Which side chains suit the Ecp2 effector domain from Teratosphaeria? A minibinder worked through swap by swap

Target, the Ecp2 effector protein domain-containing protein (possibly one domain of it): MGIKTIITAITSMTLSGIASGSPVLAERANTTGFWNTNPNQGEQSCYASDYFKKVDYAVYVGYPWQDFGNSGCGKLQDCIEDAAEADGDWKLSEWGCSSYNGYVEGKVVYITFRASLRGHADGINACLTTAFPSVNGFNCPQY
Starting binder, a 79-residue minibinder: FGGNKNRWFPLFIFVQMVKREMGMPPIDYDEFEKMSQEEFVEYLKKEVYPKLPPEVKEKFLEFAELHGFEEVKKVLEAQ

Predicted complex (target, then binder):
Amino acid sequence: MGIKTIITAITSMTLSGIASGSPVLAERANTTGFWNTNPNQGEQSCYASDYFKKVDYAVYVGYPWQDFGNSGCGKLQDCIEDAAEADGDWKLSEWGCSSYNGYVEGKVVYITFRASLRGHADGINACLTTAFPSVNGFNCPQY
Amino acid sequence: FGGNKNRWFPLFIFVQMVKREMGMPPIDYDEFEKMSQEEFVEYLKKEVYPKLPPEVKEKFLEFAELHGFEEVKKVLEAQ
Repeated sequence: MGIKTIITAITSMTLSGIASGSPVLAERANTTGFWNTNPNQGEQSCYASDYFKKVDYAVYVGYPWQDFGNSGCGKLQDCIEDAAEADGDWKLSEWGCSSYNGYVEGKVVYITFRASLRGHADGINACLTTAFPSVNGFNCPQY
Repeated sequence: FGGNKNRWFPLFIFVQMVKREMGMPPIDYDEFEKMSQEEFVEYLKKEVYPKLPPEVKEKFLEFAELHGFEEVKKVLEAQ
């Protein structure tokens, strides 16, 4: 059986249950990815909660607020709304986009909104990538 | 939730995330929308925060401090 592959990498990566450290295939390098509400600069996390066929998104981006601001928030909202119209005609609501760090300057952009349909995260992830070109790996869940 | 819904939706989402990870039933958005701020904080104090493991409680308080919910943090800390 020449494939030790199985053994090490594959077996670990095929662990059932995501909560059990399962995203070995993905980036589980930071065990607190979904809990990372204060990412380092250039890092991000996206949480999504599927409830009654809608999806609530919370995105934390390690990016200086002074380089993004209300203008960046508005452009991002427009991008997601345009994507929503183009694919599935779903509705964006409960939009929030701000920065809180309790200190001199905001180092995290915090974006929250509700998508009226499941399964349409591709446009969301594309808009986030465009909005934060120095930040990689946006992977908000599809549901 | 009145006119401050946009300010509080981030906390509502965070609570939903915590509840999902703890295996708790989610809050109905329509019920959240009908709550006053005081009712929502009281709900967190009675039904959510006490049921969390210590490390999750610390994360909750960190979120509250970092994202401008200092009064929520104070209520939860006071027991």

The site on the target is a mostly aromatic surface with one prominent acid. F34, W35, Y47, Y60, Y100 and Y110 supply the rings, F113 adds another near the edge, and E94 supplies the negative charge, with R114 close by. In the starting model, the binder covered this surface mainly with helix 1 and helix 4. On helix 1, K5 formed a salt bridge with target E94, F9 lay against E94, T112 and F113, F14 sat on W35 and T37, M17 covered F34, W35 and Y47, and R20 hydrogen-bonded to the backbone of A48 and to Y143. Helix 4 brought F63, L66 and H67 to the target's tyrosines, while Y29 on helix 2 reached E94 and R114.

Nobody has measured binding for any of these designs; the structures and the outcomes alike are computed, so read every result as a prediction. Each step below changed the baseline, meaning the best-ranked design so far, and a variant replaced it only by ranking higher.

Step 1 was E21->A, on helix 1 of the binder. The variant ranked lower than the baseline. Glutamate 21 had rested against target F34 and W35, and the model gave no dependable placement for the alanine version, so its new contacts can't be read. A likely reason is size: alanine is too short to replace the part of the glutamate chain that covered those rings.

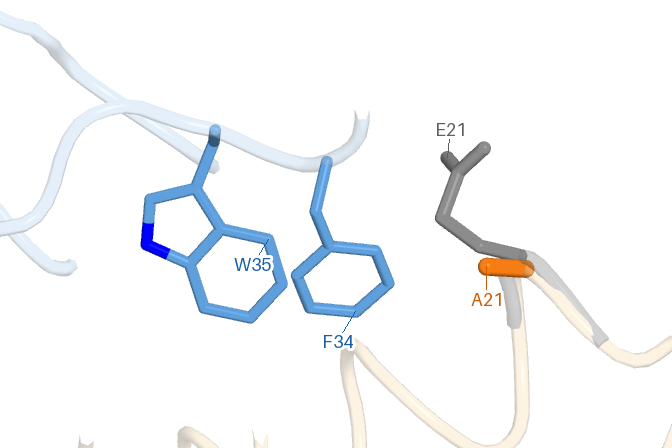
Close-up of E21->A, with the old side chain gray, the new one orange, and the target's F34 and W35 blue. The close-ups each come from a single predicted structure, whose polar contacts are dashed; the text goes by what most predictions agree on, which may be fewer bonds.

Step 2 paired M17->I on helix 1 with F63->L on helix 4. Predicted binding was far weaker, and the baseline stayed put. M17 had covered target F34, W35 and Y47, and F63 had packed against T37, Y60 and Y110. Both replacements are still greasy, so hydrophobicity alone evidently wasn't enough. The variant's pose was too uncertain to interpret, and the pair can't tell us which swap did more harm.

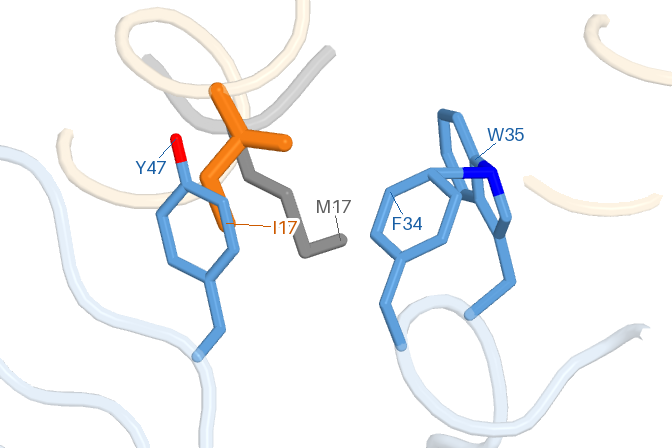
Close-up of M17->I, laid onto the earlier design's pose, with the target's F34, W35 and Y47.

Step 3 was N6->A, near the start of helix 1. By the model, it was about as likely to bind as the baseline, which was retained. N6 had only grazed target E94, and the alanine made no lasting contact. Removing a polar side chain that was doing so little probably cost little in this pose.

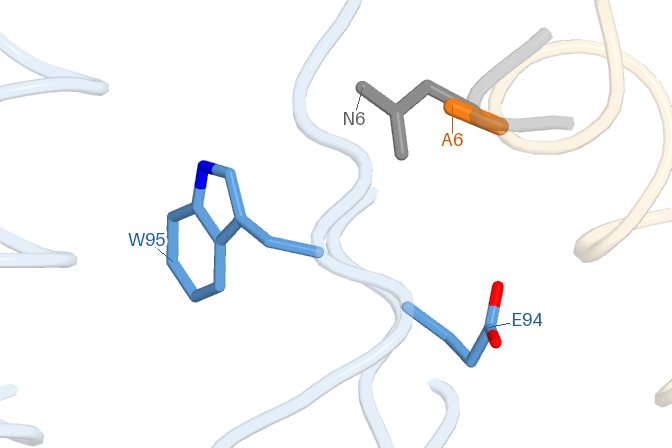
Close-up of N6->A, with the target's E94 and W95.

Step 4 was E65->K, reversing a charge on helix 4. It ranked level with the baseline and was not carried forward. E65 had just brushed target Y103, and the lysine held no steady contact there. Elsewhere, binder E21 picked up packing on target G33, while L66 lost its backbone-to-backbone hydrogen bond with N101. The charge at 65 seems to matter little where the side chain hardly meets the target.

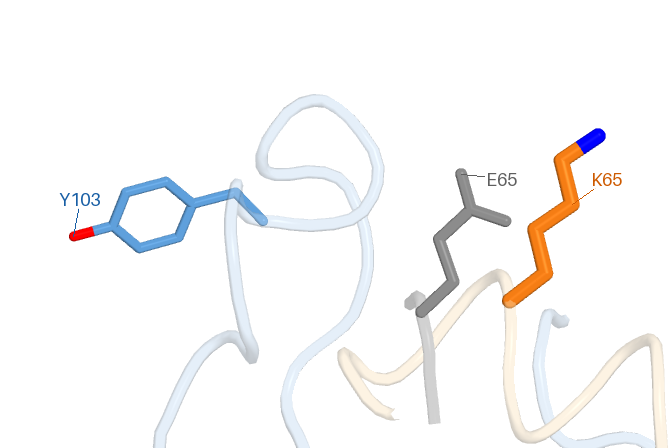
Close-up of E65->K, with the target's Y103.

Step 5 kept that E65->K idea and added M17->L on helix 1. This pair underperformed the baseline in silico by a wide margin. The lost methionine had covered F34, W35 and Y47 on the target, and no trustworthy new pose came back. Since E65->K alone had been neutral, suspicion falls on M17->L, although the two swaps could also have clashed with each other's effects. Leucine is about as greasy as methionine but branched and less flexible, which may suit those rings less well.

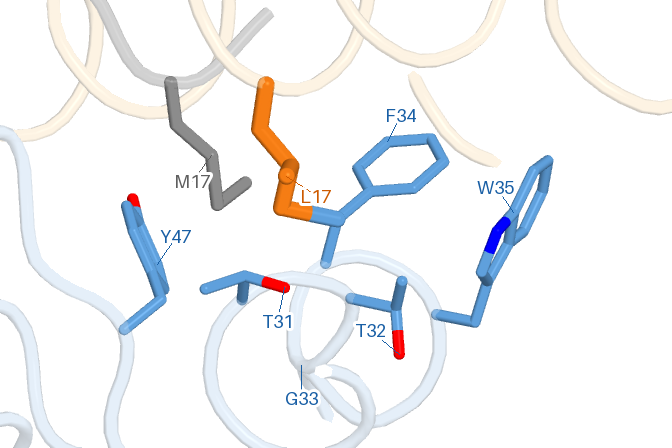
Close-up of M17->L, with the target's T31, T32, G33, F34, W35 and Y47.

Step 6 was D28->A, in the loop between helices 1 and 2. The variant was less likely to bind, by the model. D28 had only skimmed target Y51 and F52, so the direct contacts don't account for the drop, and the alanine version had no reliable pose to consult. The baseline kept its aspartate.

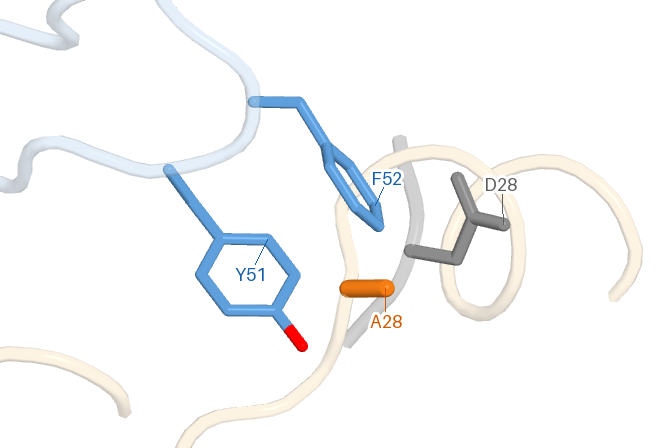
Close-up of D28->A, with the target's Y51 and F52.

Step 7 combined M17->L with P26->L, the second of these in the same loop. Predicted binding fell a long way below the baseline's. M17 had its broad patch on F34, W35 and Y47 to lose, while P26 had merely touched target Y51. The result again casts doubt on leucine at 17, but this pairing doesn't isolate it, and the variant's own contacts were unresolved.

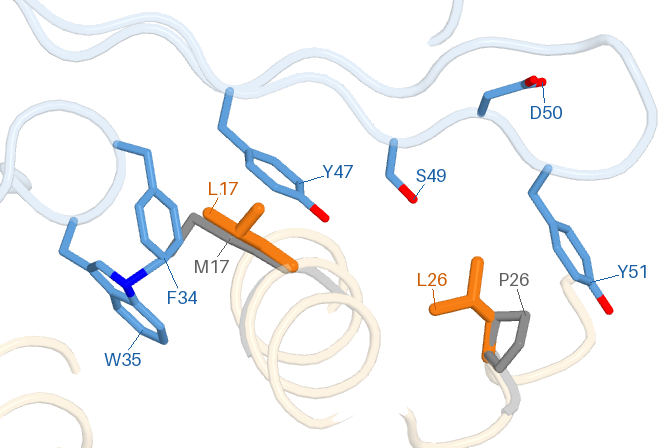
Close-up of M17->L and P26->L, laid onto the earlier design's pose, with the target's F34, W35, Y47, S49, D50 and Y51.

Step 8 was F9->K, on the face of helix 1 that meets target E94. On paper, a positive charge beside an acid sounds attractive. The variant nevertheless ranked far lower than the baseline. F9 had packed on T112 and F113 as well as E94, and the model offered no firm placement for the lysine. The likely cost is the aromatic ring's packing, which a flexible charged chain doesn't replace.

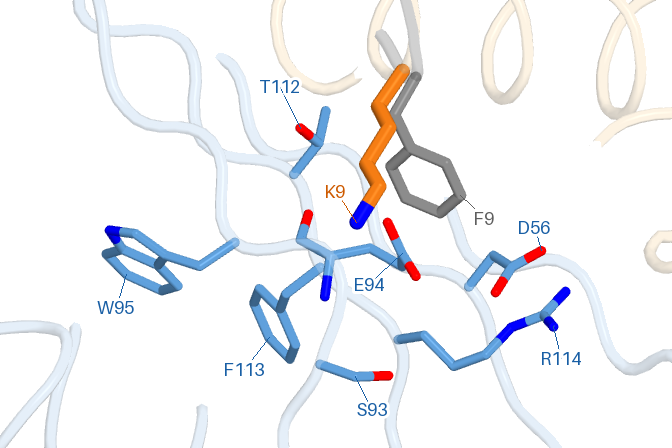
Close-up of F9->K, laid onto the earlier design's pose, with the target's D56, S93, E94, W95, T112, F113 and R114.

Step 9 was Y29->R, on helix 2. It underperformed the baseline in silico. The tyrosine had hydrogen-bonded to target E94 and packed on R114. Arginine could in principle pair with E94, but it would also put a positive charge near R114, which may be part of the trouble. With no settled pose for the variant, that remains a guess.

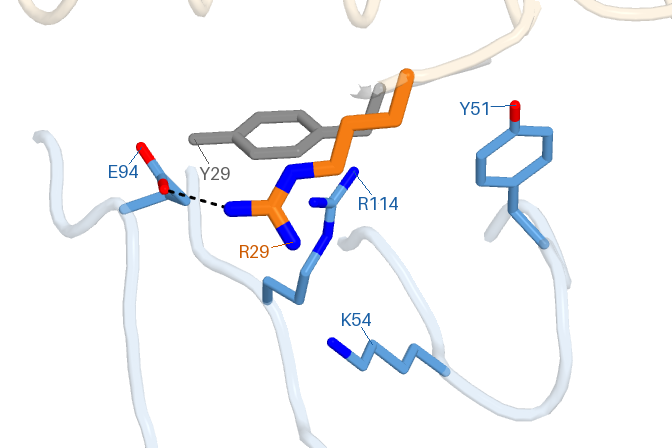
Close-up of Y29->R, with the target's Y51, K54, E94 and R114.

Step 10 put two large aromatics in at once: M17->F on helix 1 and D28->W in the loop. The pair was much less likely to bind than the baseline, by the model. M17 had covered F34, W35 and Y47, and D28 had lightly touched Y51 and F52. The new side chains couldn't be placed with any certainty, so this step alone doesn't say which one was the problem.

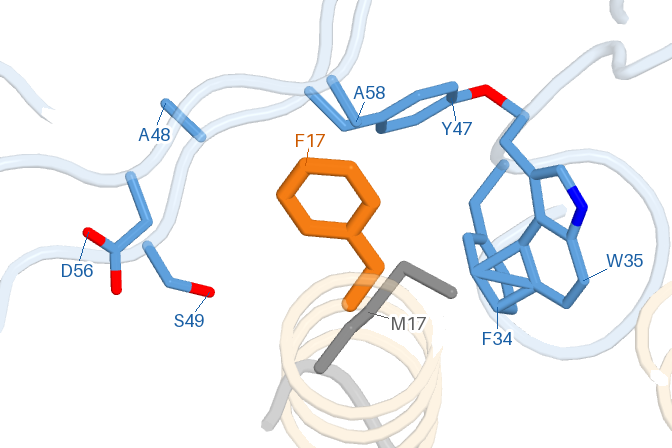
Close-up of M17->F, with the target's F34, W35, Y47, A48, S49, D56 and A58.

Step 11 tested M17->F by itself. It came out roughly equal to the baseline, so the methionine stayed. Here the model did show the new contacts: the phenylalanine kept F34 and Y47, gave up W35, and reached A48, S49 and A58 instead. One greasy patch was traded for another, which fits an even result. It also points to D28->W as the likelier culprit in the previous pair, unless the two interfered with each other.

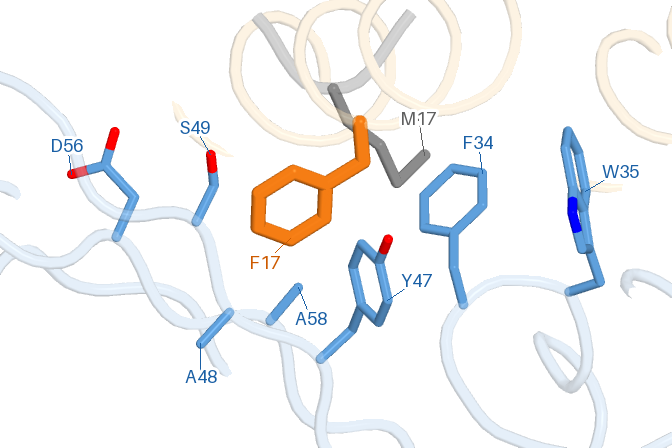
Close-up of M17->F, with the target's F34, W35, Y47, A48, S49, D56 and A58.

Step 12 went back to helix 2 with Y29->W. Predicted binding was weaker than the baseline's. Tryptophan keeps an aromatic ring for R114 but lacks tyrosine's hydroxyl, and the old residue's hydrogen bond to target E94 may be what was missed. The variant's pose was too vague to confirm it.

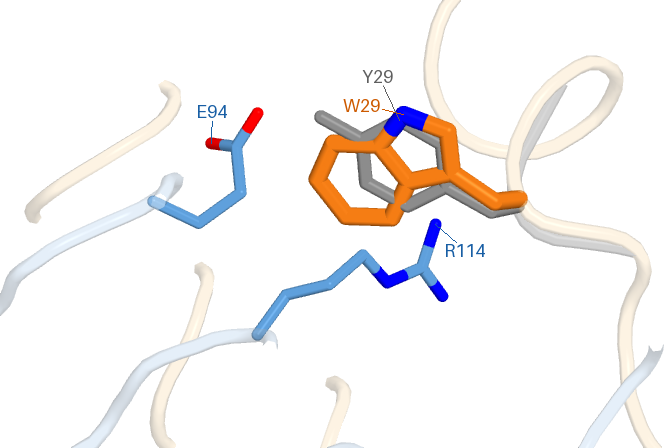
Close-up of Y29->W, laid onto the earlier design's pose, with the target's E94 and R114.

Step 13 was P26->K, in the loop. The variant ranked below the baseline, which kept its proline. P26 had made only a slight contact with target Y51, too little to explain the loss. Swapping a rigid residue for a flexible one may have loosened the loop, but no clear pose was available to check.

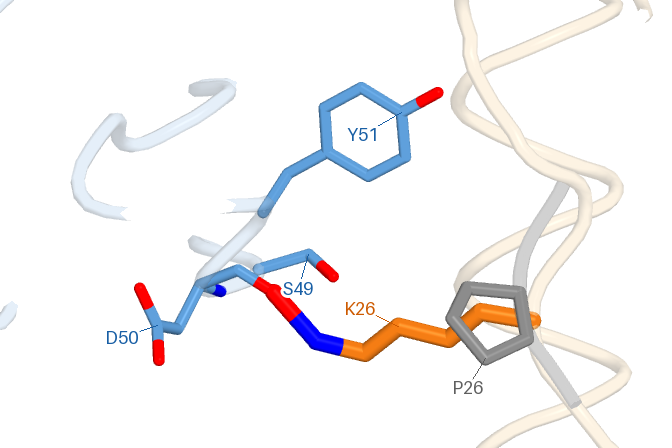
Close-up of P26->K, with the target's S49, D50 and Y51.

Step 14 joined F14->L on helix 1 to P26->A in the loop. In silico it fell far short of the baseline. F14 had packed on target W35 and T37, whereas P26 had barely met Y51. Losing an aromatic ring opposite W35 is a plausible cost, but the swaps came together and the variant had no dependable pose, so the blame can't be divided.

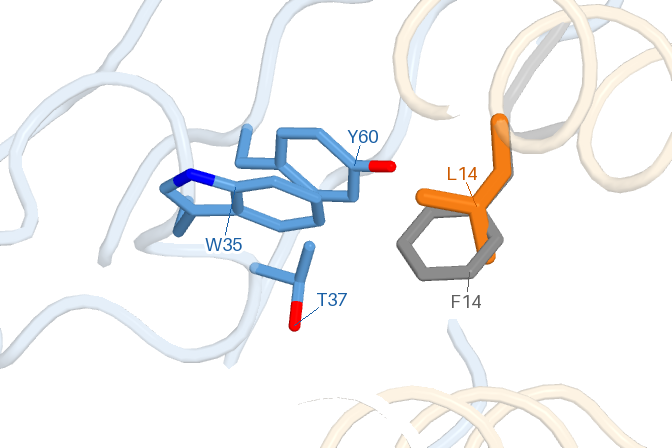
Close-up of F14->L, laid onto the earlier design's pose, with the target's W35, T37 and Y60.

Step 15 made two changes on helix 1: P10->A and M22->Y. This variant ranked far higher than the baseline and replaced it. P10 had packed on target Y110 and hydrogen-bonded to it through its backbone; A10 only lightly met Y60, Y110 and T112. Position 22 had no steady contact before or after. The gain showed up elsewhere, as the whole binder shifted: N6 now packed on G96 and Y110 and hydrogen-bonded to S98. In exchange, K5 lost its salt bridge with E94, E21 left F34, and L66 lost its backbone bond to N101. The smaller alanine may have let the helix settle differently, but the two swaps share the credit.

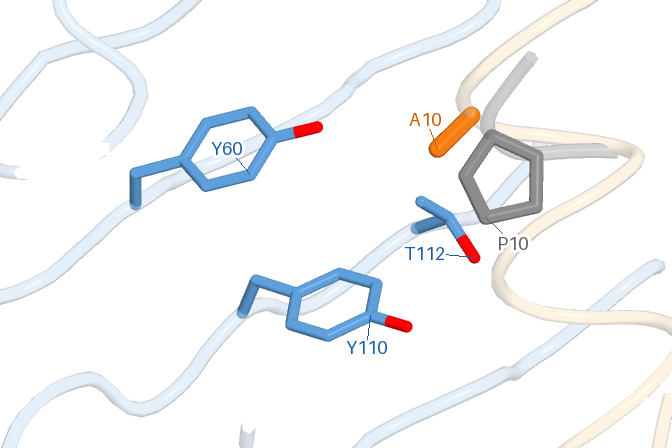
Close-up of P10->A, with the old binder laid onto the new pose and the target's Y60, Y110 and T112.

Step 16 built on that new baseline with G2->H at the start of the chain and P26->L in the loop. Predicted binding was weaker, so neither was kept. H2 touched nothing steadily, just like G2. P26 had been packing on target Y51, while L26 only grazed S49. The pose moved again: K5 regained its salt bridge with E94 and F14 gained T37, but H67 lost its packing on T37 and its hydrogen bond to Y60. The regained salt bridge evidently wasn't enough to compensate.

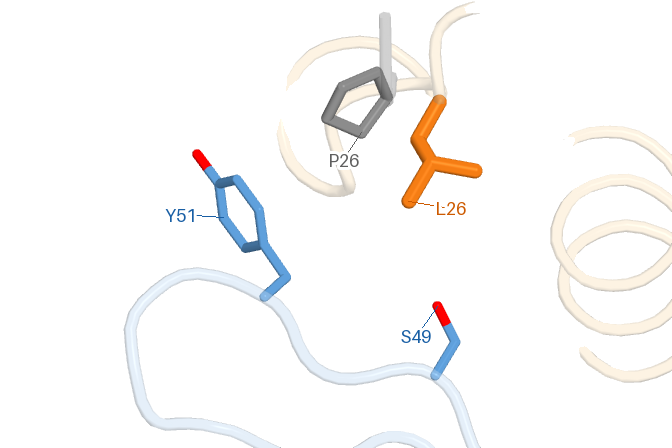
Close-up of P26->L, with the target's S49 and Y51.

Step 17 returned to helix 1 with M17->V. The variant was more likely to bind, by the model, and became the baseline. In the shifted pose, M17 had packed on Y47 and S49; V17 kept both and added F34. Nearby, I13 gained packing on Y47 and T112. A compact side chain may let the helix's neighboring residues sit closer here, though the swap was never tried in the original pose.

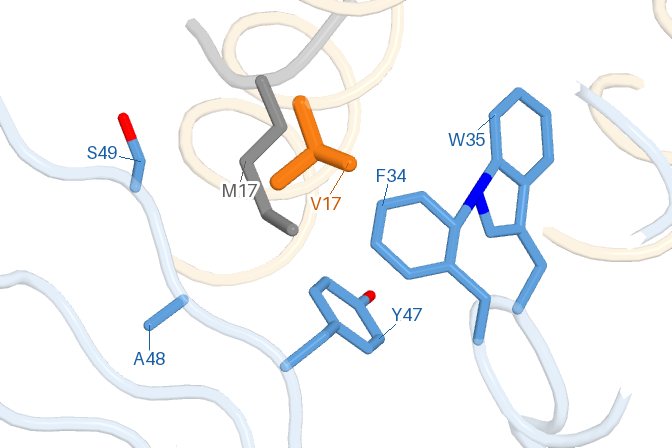
Close-up of M17->V, with the target's F34, W35, Y47, A48 and S49.

Step 18 was L66->Y, on helix 4. It ranked far lower than the baseline, which kept its leucine. L66 had packed on target T37, N38, Y100 and V104; the tyrosine held the first three and exchanged V104 for Y103. So similar a contact list doesn't explain so large a drop. The binder's pose also shifted, and the bulkier, more polar side chain may have fitted less well.

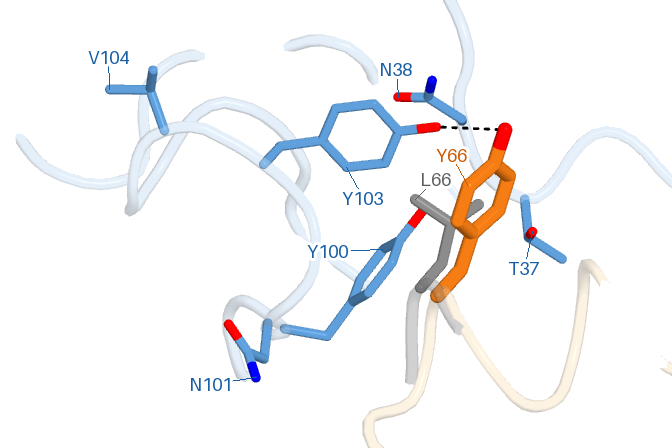
Close-up of L66->Y, with the target's T37, N38, Y100, N101, Y103 and V104.

The best-ranked design overall was therefore the start plus P10->A, M22->Y and M17->V, with predicted binding far stronger than at the outset: FGGNKNRWFALFIFVQVVKREYGMPPIDYDEFEKMSQEEFVEYLKKEVYPKLPPEVKEKFLEFAELHGFEEVKKVLEAQ

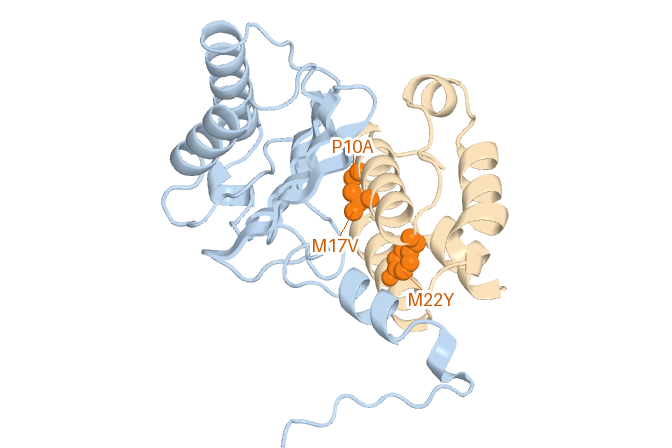
The whole final complex, with the target pale blue, the binder pale orange, and the side chains that differ from the start shown as orange spheres.

What does this target want from a binder? The predictions favor a greasy helix 1 laid across its aromatic surface, with polar groups at the edges. Keep an aromatic at 9 for T112 and F113; lysine there looked costly despite E94. Phenylalanine at 14 suits W35, though its leucine swap was only tested alongside another. Position 17 needs a hydrophobic side chain of the right shape: valine did best in the shifted pose, phenylalanine merely broke even in the original one, and leucine and isoleucine appeared only in losing pairs.

At 10, small alanine is favored, but only in combination with Y22, which packs on target L25 in the final model. N6 looked dispensable at first, yet in the final pose it packs on G96 and Y110 and hydrogen-bonds to S98 and T112, so it deserves keeping. R20, hydrogen-bonded to Y143 and the backbone of A48, was never varied.

On helix 2, tyrosine at 29 is favored for its ring and hydroxyl together, facing R114 and E94. On helix 4, leucine at 66 and the original F63 and H67 are the safer choices, although F63 was only challenged in a pair. In the loop, keep P26 and D28: every variant replacing either ranked lower, even though their contacts are modest and several of those tests were paired. The main thing to avoid is judging a swap by charge or greasiness alone, without asking what packing it gives up.